# Editing a nanobody against a lasso peptide biosynthesis B2 protein

The target is the lasso peptide biosynthesis B2 protein from Brevundimonas: MEDLLRLAAEELLHPTSAPDDRIPPPALPSARLPAPPPIRPTLRDVATFAVIWIDAVRRRPTLLELSHRYARRAGRRSDPEALAARVEVFRQLLPLAPWTGACLLQAELLLRFVNAAGLDADWVFGVRTFPFLAHCWLQNGDQCVSEAPETLTVYRPILVI

The starting binder, a nanobody numbered sequentially like the target: QVQLVESGGGSVQAGGSLRLSCAASGVTDSIFSMGWFRQAPGKQREFVAAIIILSGSTYYADSVKGRFTITRDNAKNTMYLQMDSLKPEDTAVYYCNAITFTALYGGEDYWGQGTQVTVSS

Folding the sequences together gives this model.
Amino acid sequence: MEDLLRLAAEELLHPTSAPDDRIPPPALPSARLPAPPPIRPTLRDVATFAVIWIDAVRRRPTLLELSHRYARRAGRRSDPEALAARVEVFRQLLPLAPWTGACLLQAELLLRFVNAAGLDADWVFGVRTFPFLAHCWLQNGDQCVSEAPETLTVYRPILVI
Amino acid sequence: QVQLVESGGGSVQAGGSLRLSCAASGVTDSIFSMGWFRQAPGKQREFVAAIIILSGSTYYADSVKGRFTITRDNAKNTMYLQMDSLKPEDTAVYYCNAITFTALYGGEDYWGQGTQVTVSS
């Protein structure tokens, strides 16, 4: 009872006209995607990546803009084998970009790249306490998408978009 | 970049209250979270409380749950820490923290100068 009243009071202290309808963040992922097939980028893959990269670099989106763009996508699941194949192509293309920024940009690039193939993933943000750092990644249920599970063990998920 | 300015520290008797403020300026639309950390002499900096800007979710260290309340005002650029039922072990320098996410730099943390809180028995 009192915890619910405290949460309700905290909600009223956030000056927004829309209710906060974000789903809770998922558990920290612990699984890997299946091994990808031997696959190479096609010319269409290169073009898709280039368009996505140019758009993201030119827009330089803020976190707020990204949250509106990707709102209410969390909880969707994609076929792990299809996702693994697209992620492997992306991994081969990413080093060819002139500039790729840090985790926020790279997560958006990957998400848009897999979206172009009709696939999706949750975009999750987490923190660690010593040292205090923040990080973001993609996951498909319990499966890590953008990085290995070992790199995420120190983080606590706190937001999904 | 983001600049953080704390205020509201001071001395108080055990059982008393203080309210800390942290004003953020600069590129504030990239702020992911704001929070409070504290450091007592000879100890490591420890987490106290945080608020996630987009969701409004709040988090507290176990040592302050039920006694401290973090809030954000209507300006969205100022965060408060209401500290009630203060104990001598709450004596520390309190630091405001903000985490931003940007495409260029990813996650970055920013810190205020710190404000001293002293709780006397």

Every structure and binding effect described here is a computational prediction, not a measurement.

## Round 1: I99M and L104F

Problem: Would the I99M/L104F variant be predicted to bind less well than the starting design?

Solution: Yes, less well. In the binder's CDR3 loop, Met99 adds target Leu133 to isoleucine's partners, Phe132 and Ala134. The larger Phe104 reaches beyond target Trp99 to Arg60 and Leu105. However, the pose shifts and the binder's framework Phe37 leaves target Phe132, which may offset these gains. The starting design remains the working design.

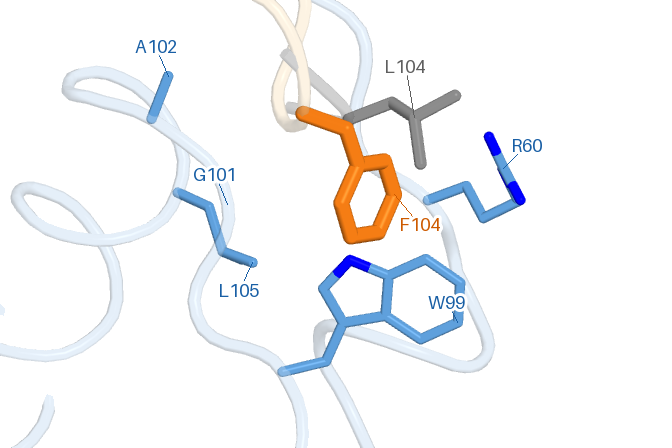
L104F beside target Arg60, Trp99 and Leu105, with the old side chain gray, the new one orange and target residues blue. In every panel, a dashed line is a polar contact in that particular model; the discussion ignores those that don't recur across predictions.

## Round 2: D29Y and A103M

Problem: Relative to the working design, is the D29Y/A103M variant a tighter or a looser binder?

Solution: Looser, by prediction. In CDR1, Tyr29 meets target Thr62 just as aspartate did. Where alanine only grazed the surface, Met103 rests against target Pro61, Leu104 and Leu105 and forms a backbone hydrogen bond with Ala102. The pose shifts, but the contacts do not explain the decline. Neither edit is kept.

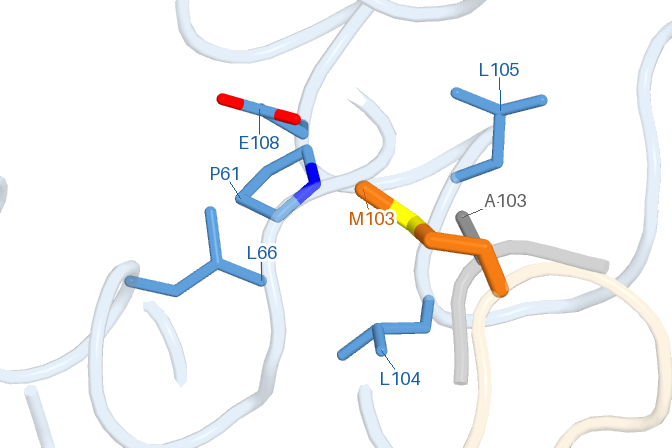
A103M with target Pro61, Leu104 and Leu105.

## Round 3: D29H and S55H

Problem: What happens to predicted affinity when D29H and S55H enter the binder?

Solution: It falls sharply. The edits put imidazole rings in place of Asp29, beside target Thr62, and CDR2's Ser55, at the fringe of target Leu159. The variant cannot be placed reliably, so the cause is unclear. Both are dropped.

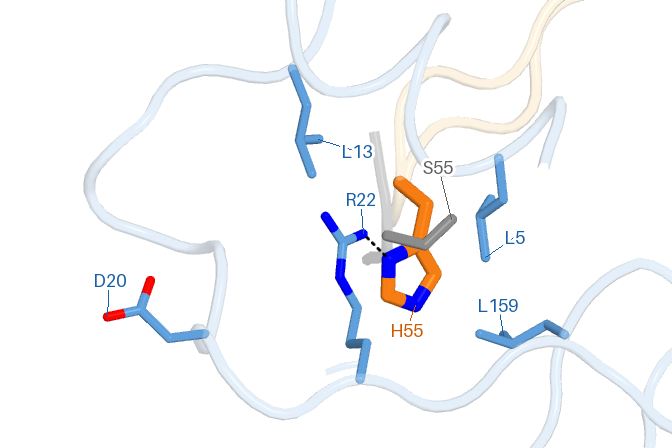
S55H near target Arg22 and Leu159.

## Round 4: S33M, I99M and L104F

Problem: Would the S33M/I99M/L104F variant be expected to bind less well than the working design?

Solution: No, about as well. Binder Ser33 had no stable partner, whereas Met33 reaches target Phe132. In a shifted pose, Met99 and Phe104 repeat their round 1 contacts, and Phe104 adds target Val57. Only S33M separates the two variants, so its hydrophobic contact plausibly makes up the deficit. The working design stands.

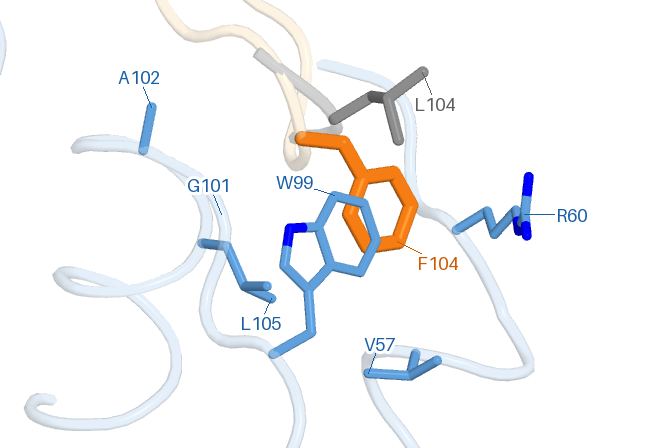
L104F with target Val57, Arg60, Trp99 and Leu105.

## Round 5: D29M and Y105V

Problem: Is the D29M/Y105V variant predicted to be a tighter or a looser binder?

Solution: Much looser. The pose moves, and Met29 only brushes target Thr62 and Leu64, where aspartate sat firmly against Thr62. Binder Val105, like the tyrosine before it, hardly meets target Ala102. These modest differences leave the size of the loss unexplained. Both edits are discarded.

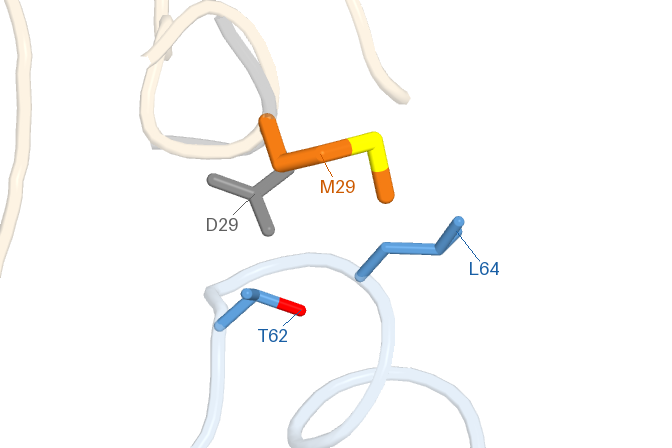
D29M near target Thr62 and Leu64, with the old binder laid onto the new pose.

## Round 6: F32K and S55R

Problem: What happens to computed affinity with F32K and S55R?

Solution: It drops steeply, and no trustworthy pose emerges. Binder Phe32 sat among target Leu63, Phe125, Ile158 and Leu159, a greasy patch likely to resist lysine's charge. Arginine replacing the peripheral Ser55 may also contribute. Neither edit stays.

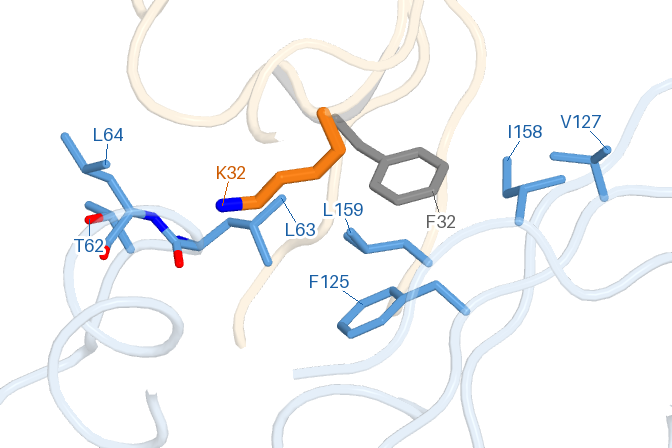
F32K near target Leu63, Phe125 and Ile158, with the variant laid onto the earlier pose.

## Round 7: F101M and L104F

Problem: Would the F101M/L104F variant be predicted to bind less well than the working design?

Solution: No, it would bind better. Met101 keeps target Phe125, Ala134, His135 and Cys136 but gives up phenylalanine's contacts with Cys103 and Leu104. Binder Phe104 spreads from target Trp99 to Val57, Arg60, Pro61 and Leu105.

The pose shifts, bringing binder Phe47 against target Ala8 and Glu11, and binder Tyr59 against target Leu12. Flexible methionine may let the loop settle around the new ring, though neither edit is tested alone. This becomes the working design.

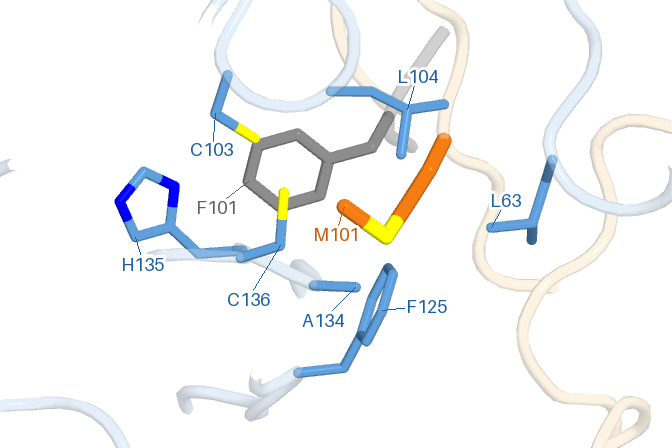
F101M with target Phe125, Ala134, His135 and Cys136.

## Round 8: Y59V and A103L

Problem: Does Y59V with A103L make a tighter or a looser binder?

Solution: A looser one, as modelled. Binder Tyr59 lay against target Leu12, His14 and Pro15, while the shorter valine merely skims Leu7. Binder Leu103 adds target Arg60, Pro61 and Leu104, but its neighbours Phe104 and Tyr105 lose target Pro61 and Trp99, respectively. The losses may outweigh the gains. Both edits are dropped.

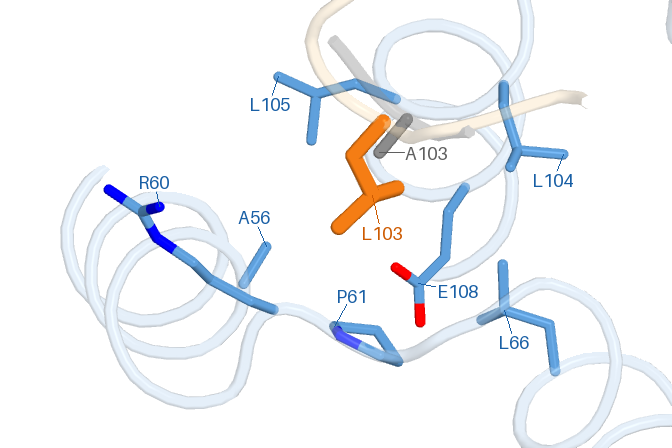
A103L with target Arg60, Pro61, Leu104 and Leu105.

## Round 9: S30Q, F32Y and I99L

Problem: What happens to predicted affinity when S30Q, F32Y and I99L are introduced?

Solution: It falls a long way. Gln30 settles against target Thr62, where serine grazed Leu63, and Leu99 keeps isoleucine's partners. Tyr32 retains phenylalanine's contacts and hydrogen-bonds to the backbone of target Gly126. Burying its hydroxyl may cost more than that bond repays, and binder Phe47 and Tyr59 also lose their round 7 gains. None of the edits is kept.

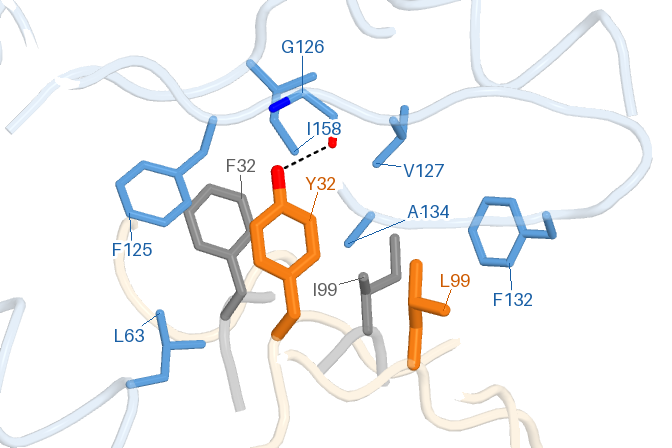
F32Y and I99L with target Phe125, Gly126, Phe132 and Ala134.

## Round 10: D29L, S57E and Y59P

Problem: Would the D29L/S57E/Y59P variant be expected to bind less well than the working design?

Solution: Yes, far less well, and its placement is uncertain. Binder Asp29 met target Thr62, Ser57 lay near target Ser17 and Asp20, and Tyr59 covered target Leu12, His14 and Pro15. Glutamate might repel Asp20, and proline might distort the binder's strand. All three are discarded.

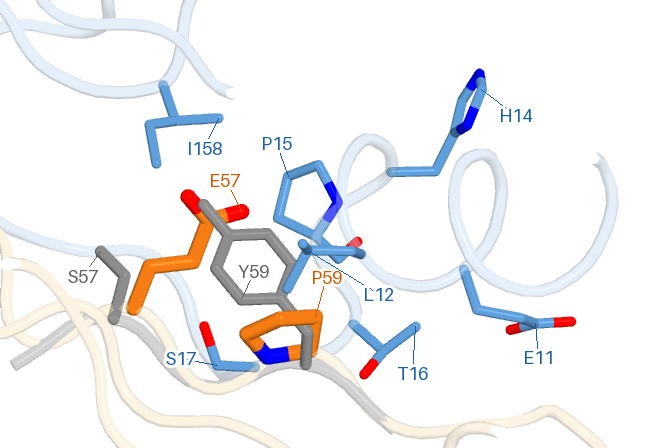
Y59P and S57E near target Leu12, His14, Pro15 and Ser17, with the variant laid onto the earlier pose.

## Round 11: S30G, L54D and G106R

Problem: Is the S30G/L54D/G106R variant a tighter or a looser binder?

Solution: Far looser by prediction, with no dependable pose. Binder Ser30 and Gly106 only skimmed target Leu63 and Ala102, but Leu54 nestled against target Leu63, Ser67 and Leu159. A carboxylate between those leucines is a plausible culprit, though not an isolated one. The working design is unchanged.

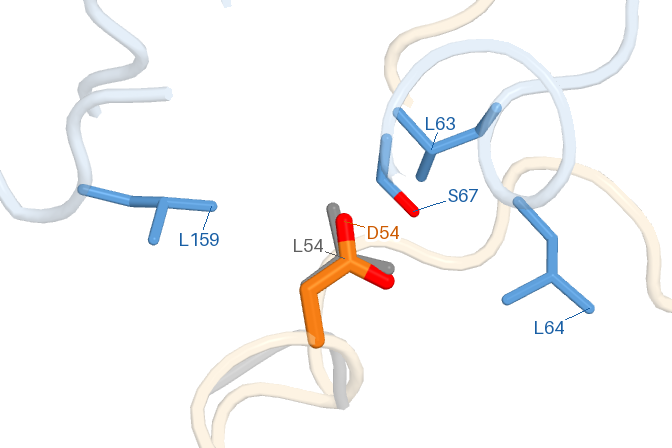
L54D near target Leu63, Ser67 and Leu159, with the variant laid onto the earlier pose.

## Round 12: F32L and A103Y

Problem: What happens to computed affinity with F32L and A103Y?

Solution: It rises. The smaller Leu32 retains target Leu63, Phe125 and Ile158 while releasing Val127 and Ala134. Tyr103 keeps alanine's contact with target Leu105 and its backbone bond to Ala102. It adds target Ala56, Arg60, Pro61 and Leu104, plus a hydrogen bond to Glu108.

A ring with a polar tip seems suited to this partly hydrophobic, partly charged site, although F32L may share the credit. Both edits enter the working design.

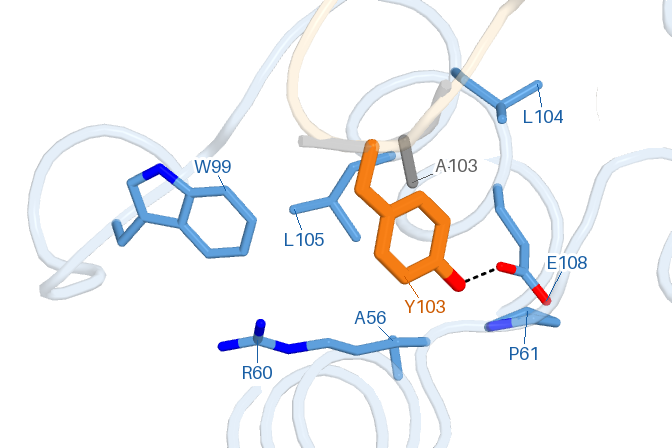
A103Y with target Ala56, Arg60, Pro61, Leu104, Leu105 and Glu108.

## Round 13: Y103L and G107R

Problem: Would the Y103L/G107R variant be predicted to bind less well than the working design?

Solution: Yes, less well. Binder Leu103 preserves most of tyrosine's packing but loses target Ala56 and both hydrogen bonds. Arg107 lies against target Leu133 and Ala134, which glycine only grazed, and bonds to the Ala134 backbone. Binder Met101, meanwhile, loses Ala134. The exchange appears unfavorable, and neither edit stays.

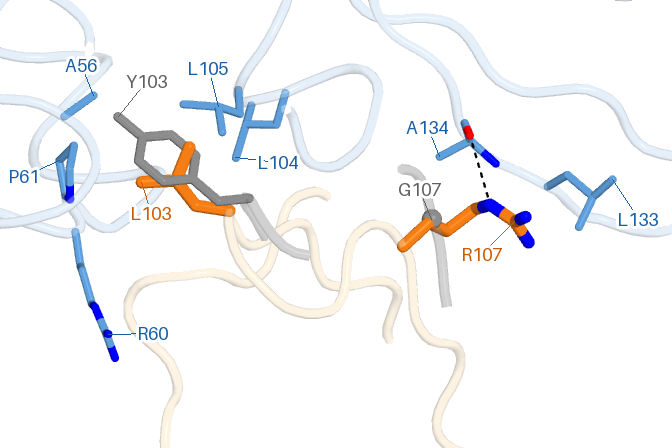
Y103L and G107R with target Arg60, Pro61, Leu133 and Ala134.

## Round 14: Y103N and F104G

Problem: Do Y103N and F104G give a tighter or a looser binder?

Solution: Looser, the prediction says. Asn103 retains only target Arg60 and Leu105, without tyrosine's hydrogen bonds. Gly104 has no side chain to replace phenylalanine against target Arg60 and Trp99. Removing both rings probably leaves too little surface buried. The edits are dropped.

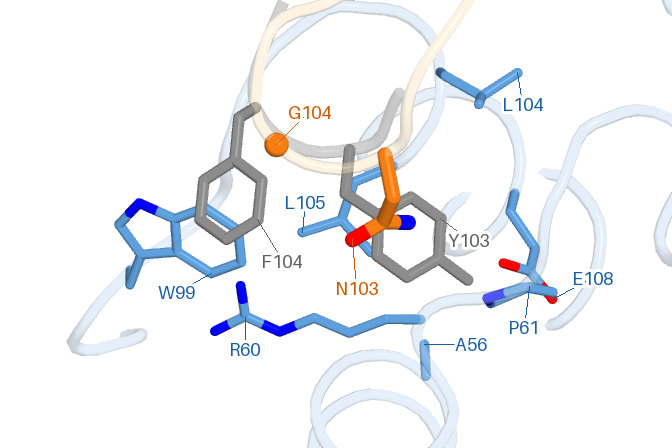
Y103N and F104G with target Arg60, Trp99, Leu105 and Glu108.

## Round 15: T102G and F104L

Problem: What happens to predicted affinity when T102G and F104L are introduced?

Solution: It falls. Binder position 102 stays marginal, and Leu104 meets target Arg60 and Trp99 as phenylalanine did. Binder Tyr103 moves its backbone bond from target Ala102 to Leu105. Glycine may loosen the loop, or leucine may cover Trp99 less well than a ring. Neither is kept.

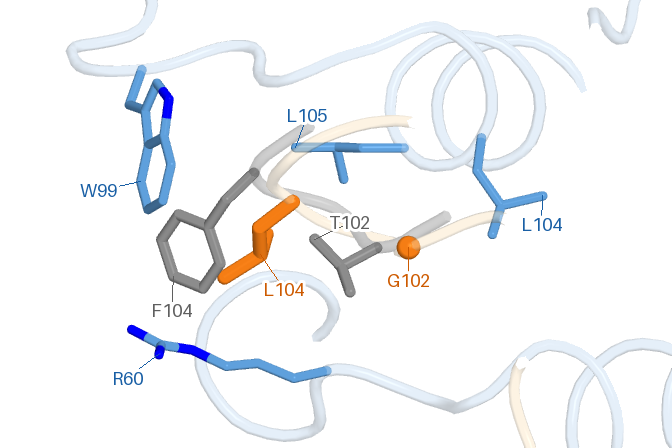
F104L and T102G with target Arg60, Trp99 and Leu104.

## Round 16: L32Q and I52F

Problem: Would the L32Q/I52F variant be expected to bind less well than the working design?

Solution: Yes, much less well. Gln32 holds target Leu63 but loses Phe125 and Ile158. In CDR2, Phe52 adds target Val127 to isoleucine's Ile158 contact, while binder Asp29 loses its packing and backbone bond with target Leu64. A polar group at 32 again seems unwelcome, though Phe52 could also crowd the site. Both are discarded.

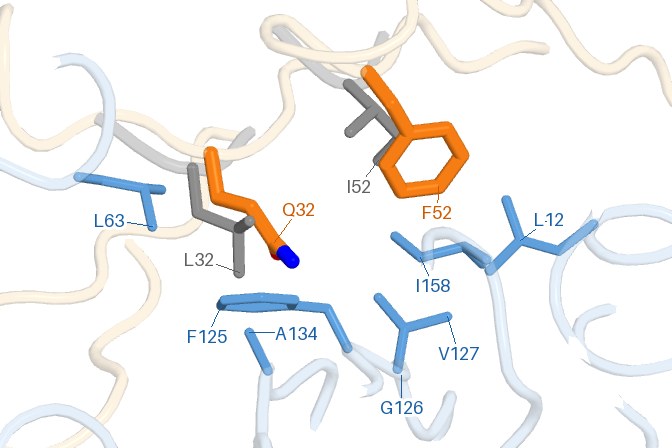
L32Q and I52F with target Leu63, Phe125, Val127 and Ile158.

## Round 17: I52P and G106F

Problem: Is the I52P/G106F variant modelled as a tighter or a looser binder?

Solution: Much looser. Pro52 still meets target Ile158, and Phe106 presses against target Ala102 and Cys103, which glycine only brushed. The contacts do not account for the loss, but adding proline and removing glycine could each strain the backbone. The working design stands.

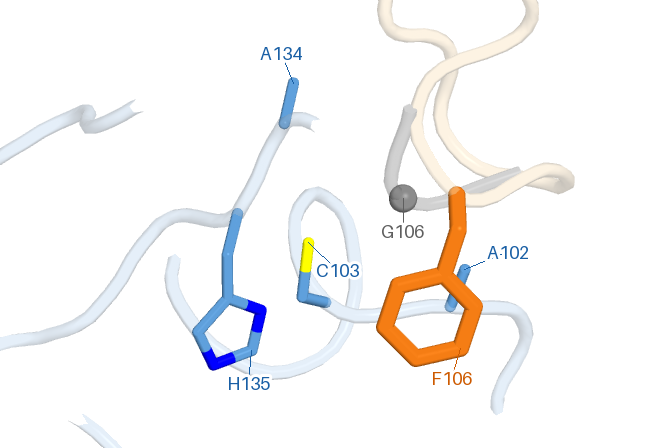
G106F with target Ala102 and Cys103.

## Round 18: S33M, I99M and T100V

Problem: What happens to computed affinity with S33M, I99M and T100V?

Solution: It rises. Met33 lies against target Val127 and Phe132, where serine only grazed Phe132. Met99 extends isoleucine's Phe132 contact to Leu133 and Ala134. Val100, like threonine, has no lasting partner. Binder Asp29 and Ser30 also gain hydrogen bonds to the backbone of target Leu63. The methionines plausibly cover this hydrophobic patch together, echoing the benefit of S33M in round 4. All three edits are kept.

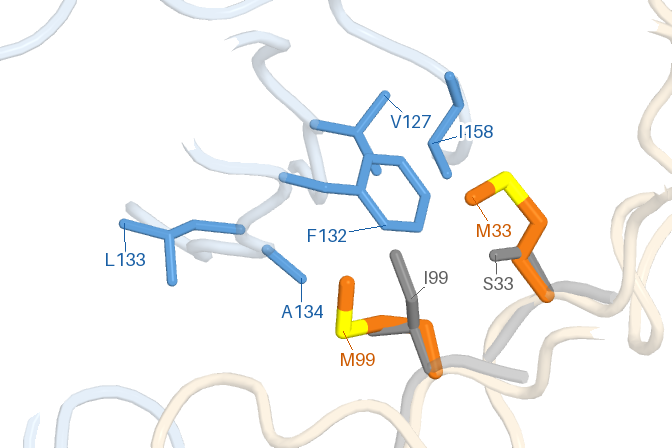
I99M and S33M with target Val127, Phe132, Leu133 and Ala134.

## The final design

The round 18 variant is the best overall, with a confidently modelled interface and far better predicted binding than the start. It carries F32L, S33M, I99M, T100V, F101M, A103Y and L104F.

Its sequence is: QVQLVESGGGSVQAGGSLRLSCAASGVTDSILMMGWFRQAPGKQREFVAAIIILSGSTYYADSVKGRFTITRDNAKNTMYLQMDSLKPEDTAVYYCNAMVMTYFYGGEDYWGQGTQVTVSS

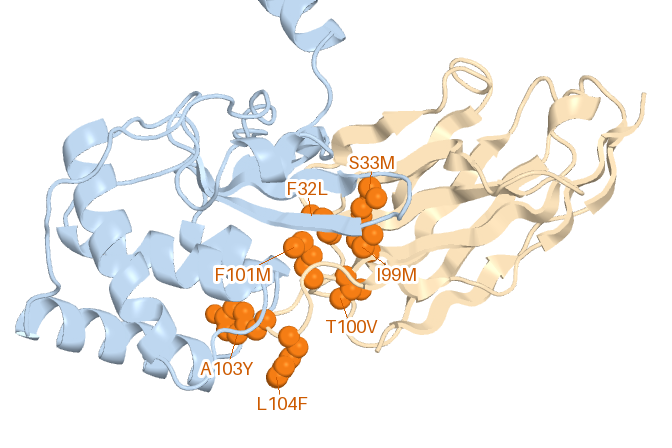
The whole final complex, with the target pale blue, the binder pale orange and the changed side chains as orange spheres.

## What this target wants from a binder

The predictions favor a largely hydrophobic interface. Binder Leu32, Ile52 and Leu54 cover the patch formed by target Leu63, Phe125, Ile158 and Leu159. Flexible methionines at binder positions 33, 99 and 101 follow the target surface around Val127 and from Phe132 to Cys136.

They also favor two aromatic rings in CDR3: Tyr103 to lie across target Pro61, Leu104 and Leu105 and hydrogen-bond to Glu108, and Phe104 to meet target Arg60 and Trp99. Binder Asp29 and Ser30 supply hydrogen bonds to the target backbone around Leu63.

The predictions disfavor polar or charged side chains at binder positions 32 and 54, proline at 52 or 59, bulk at 55 or 106, and replacing Asp29. Each of these was tried alongside other edits, so the individual warnings are inferences.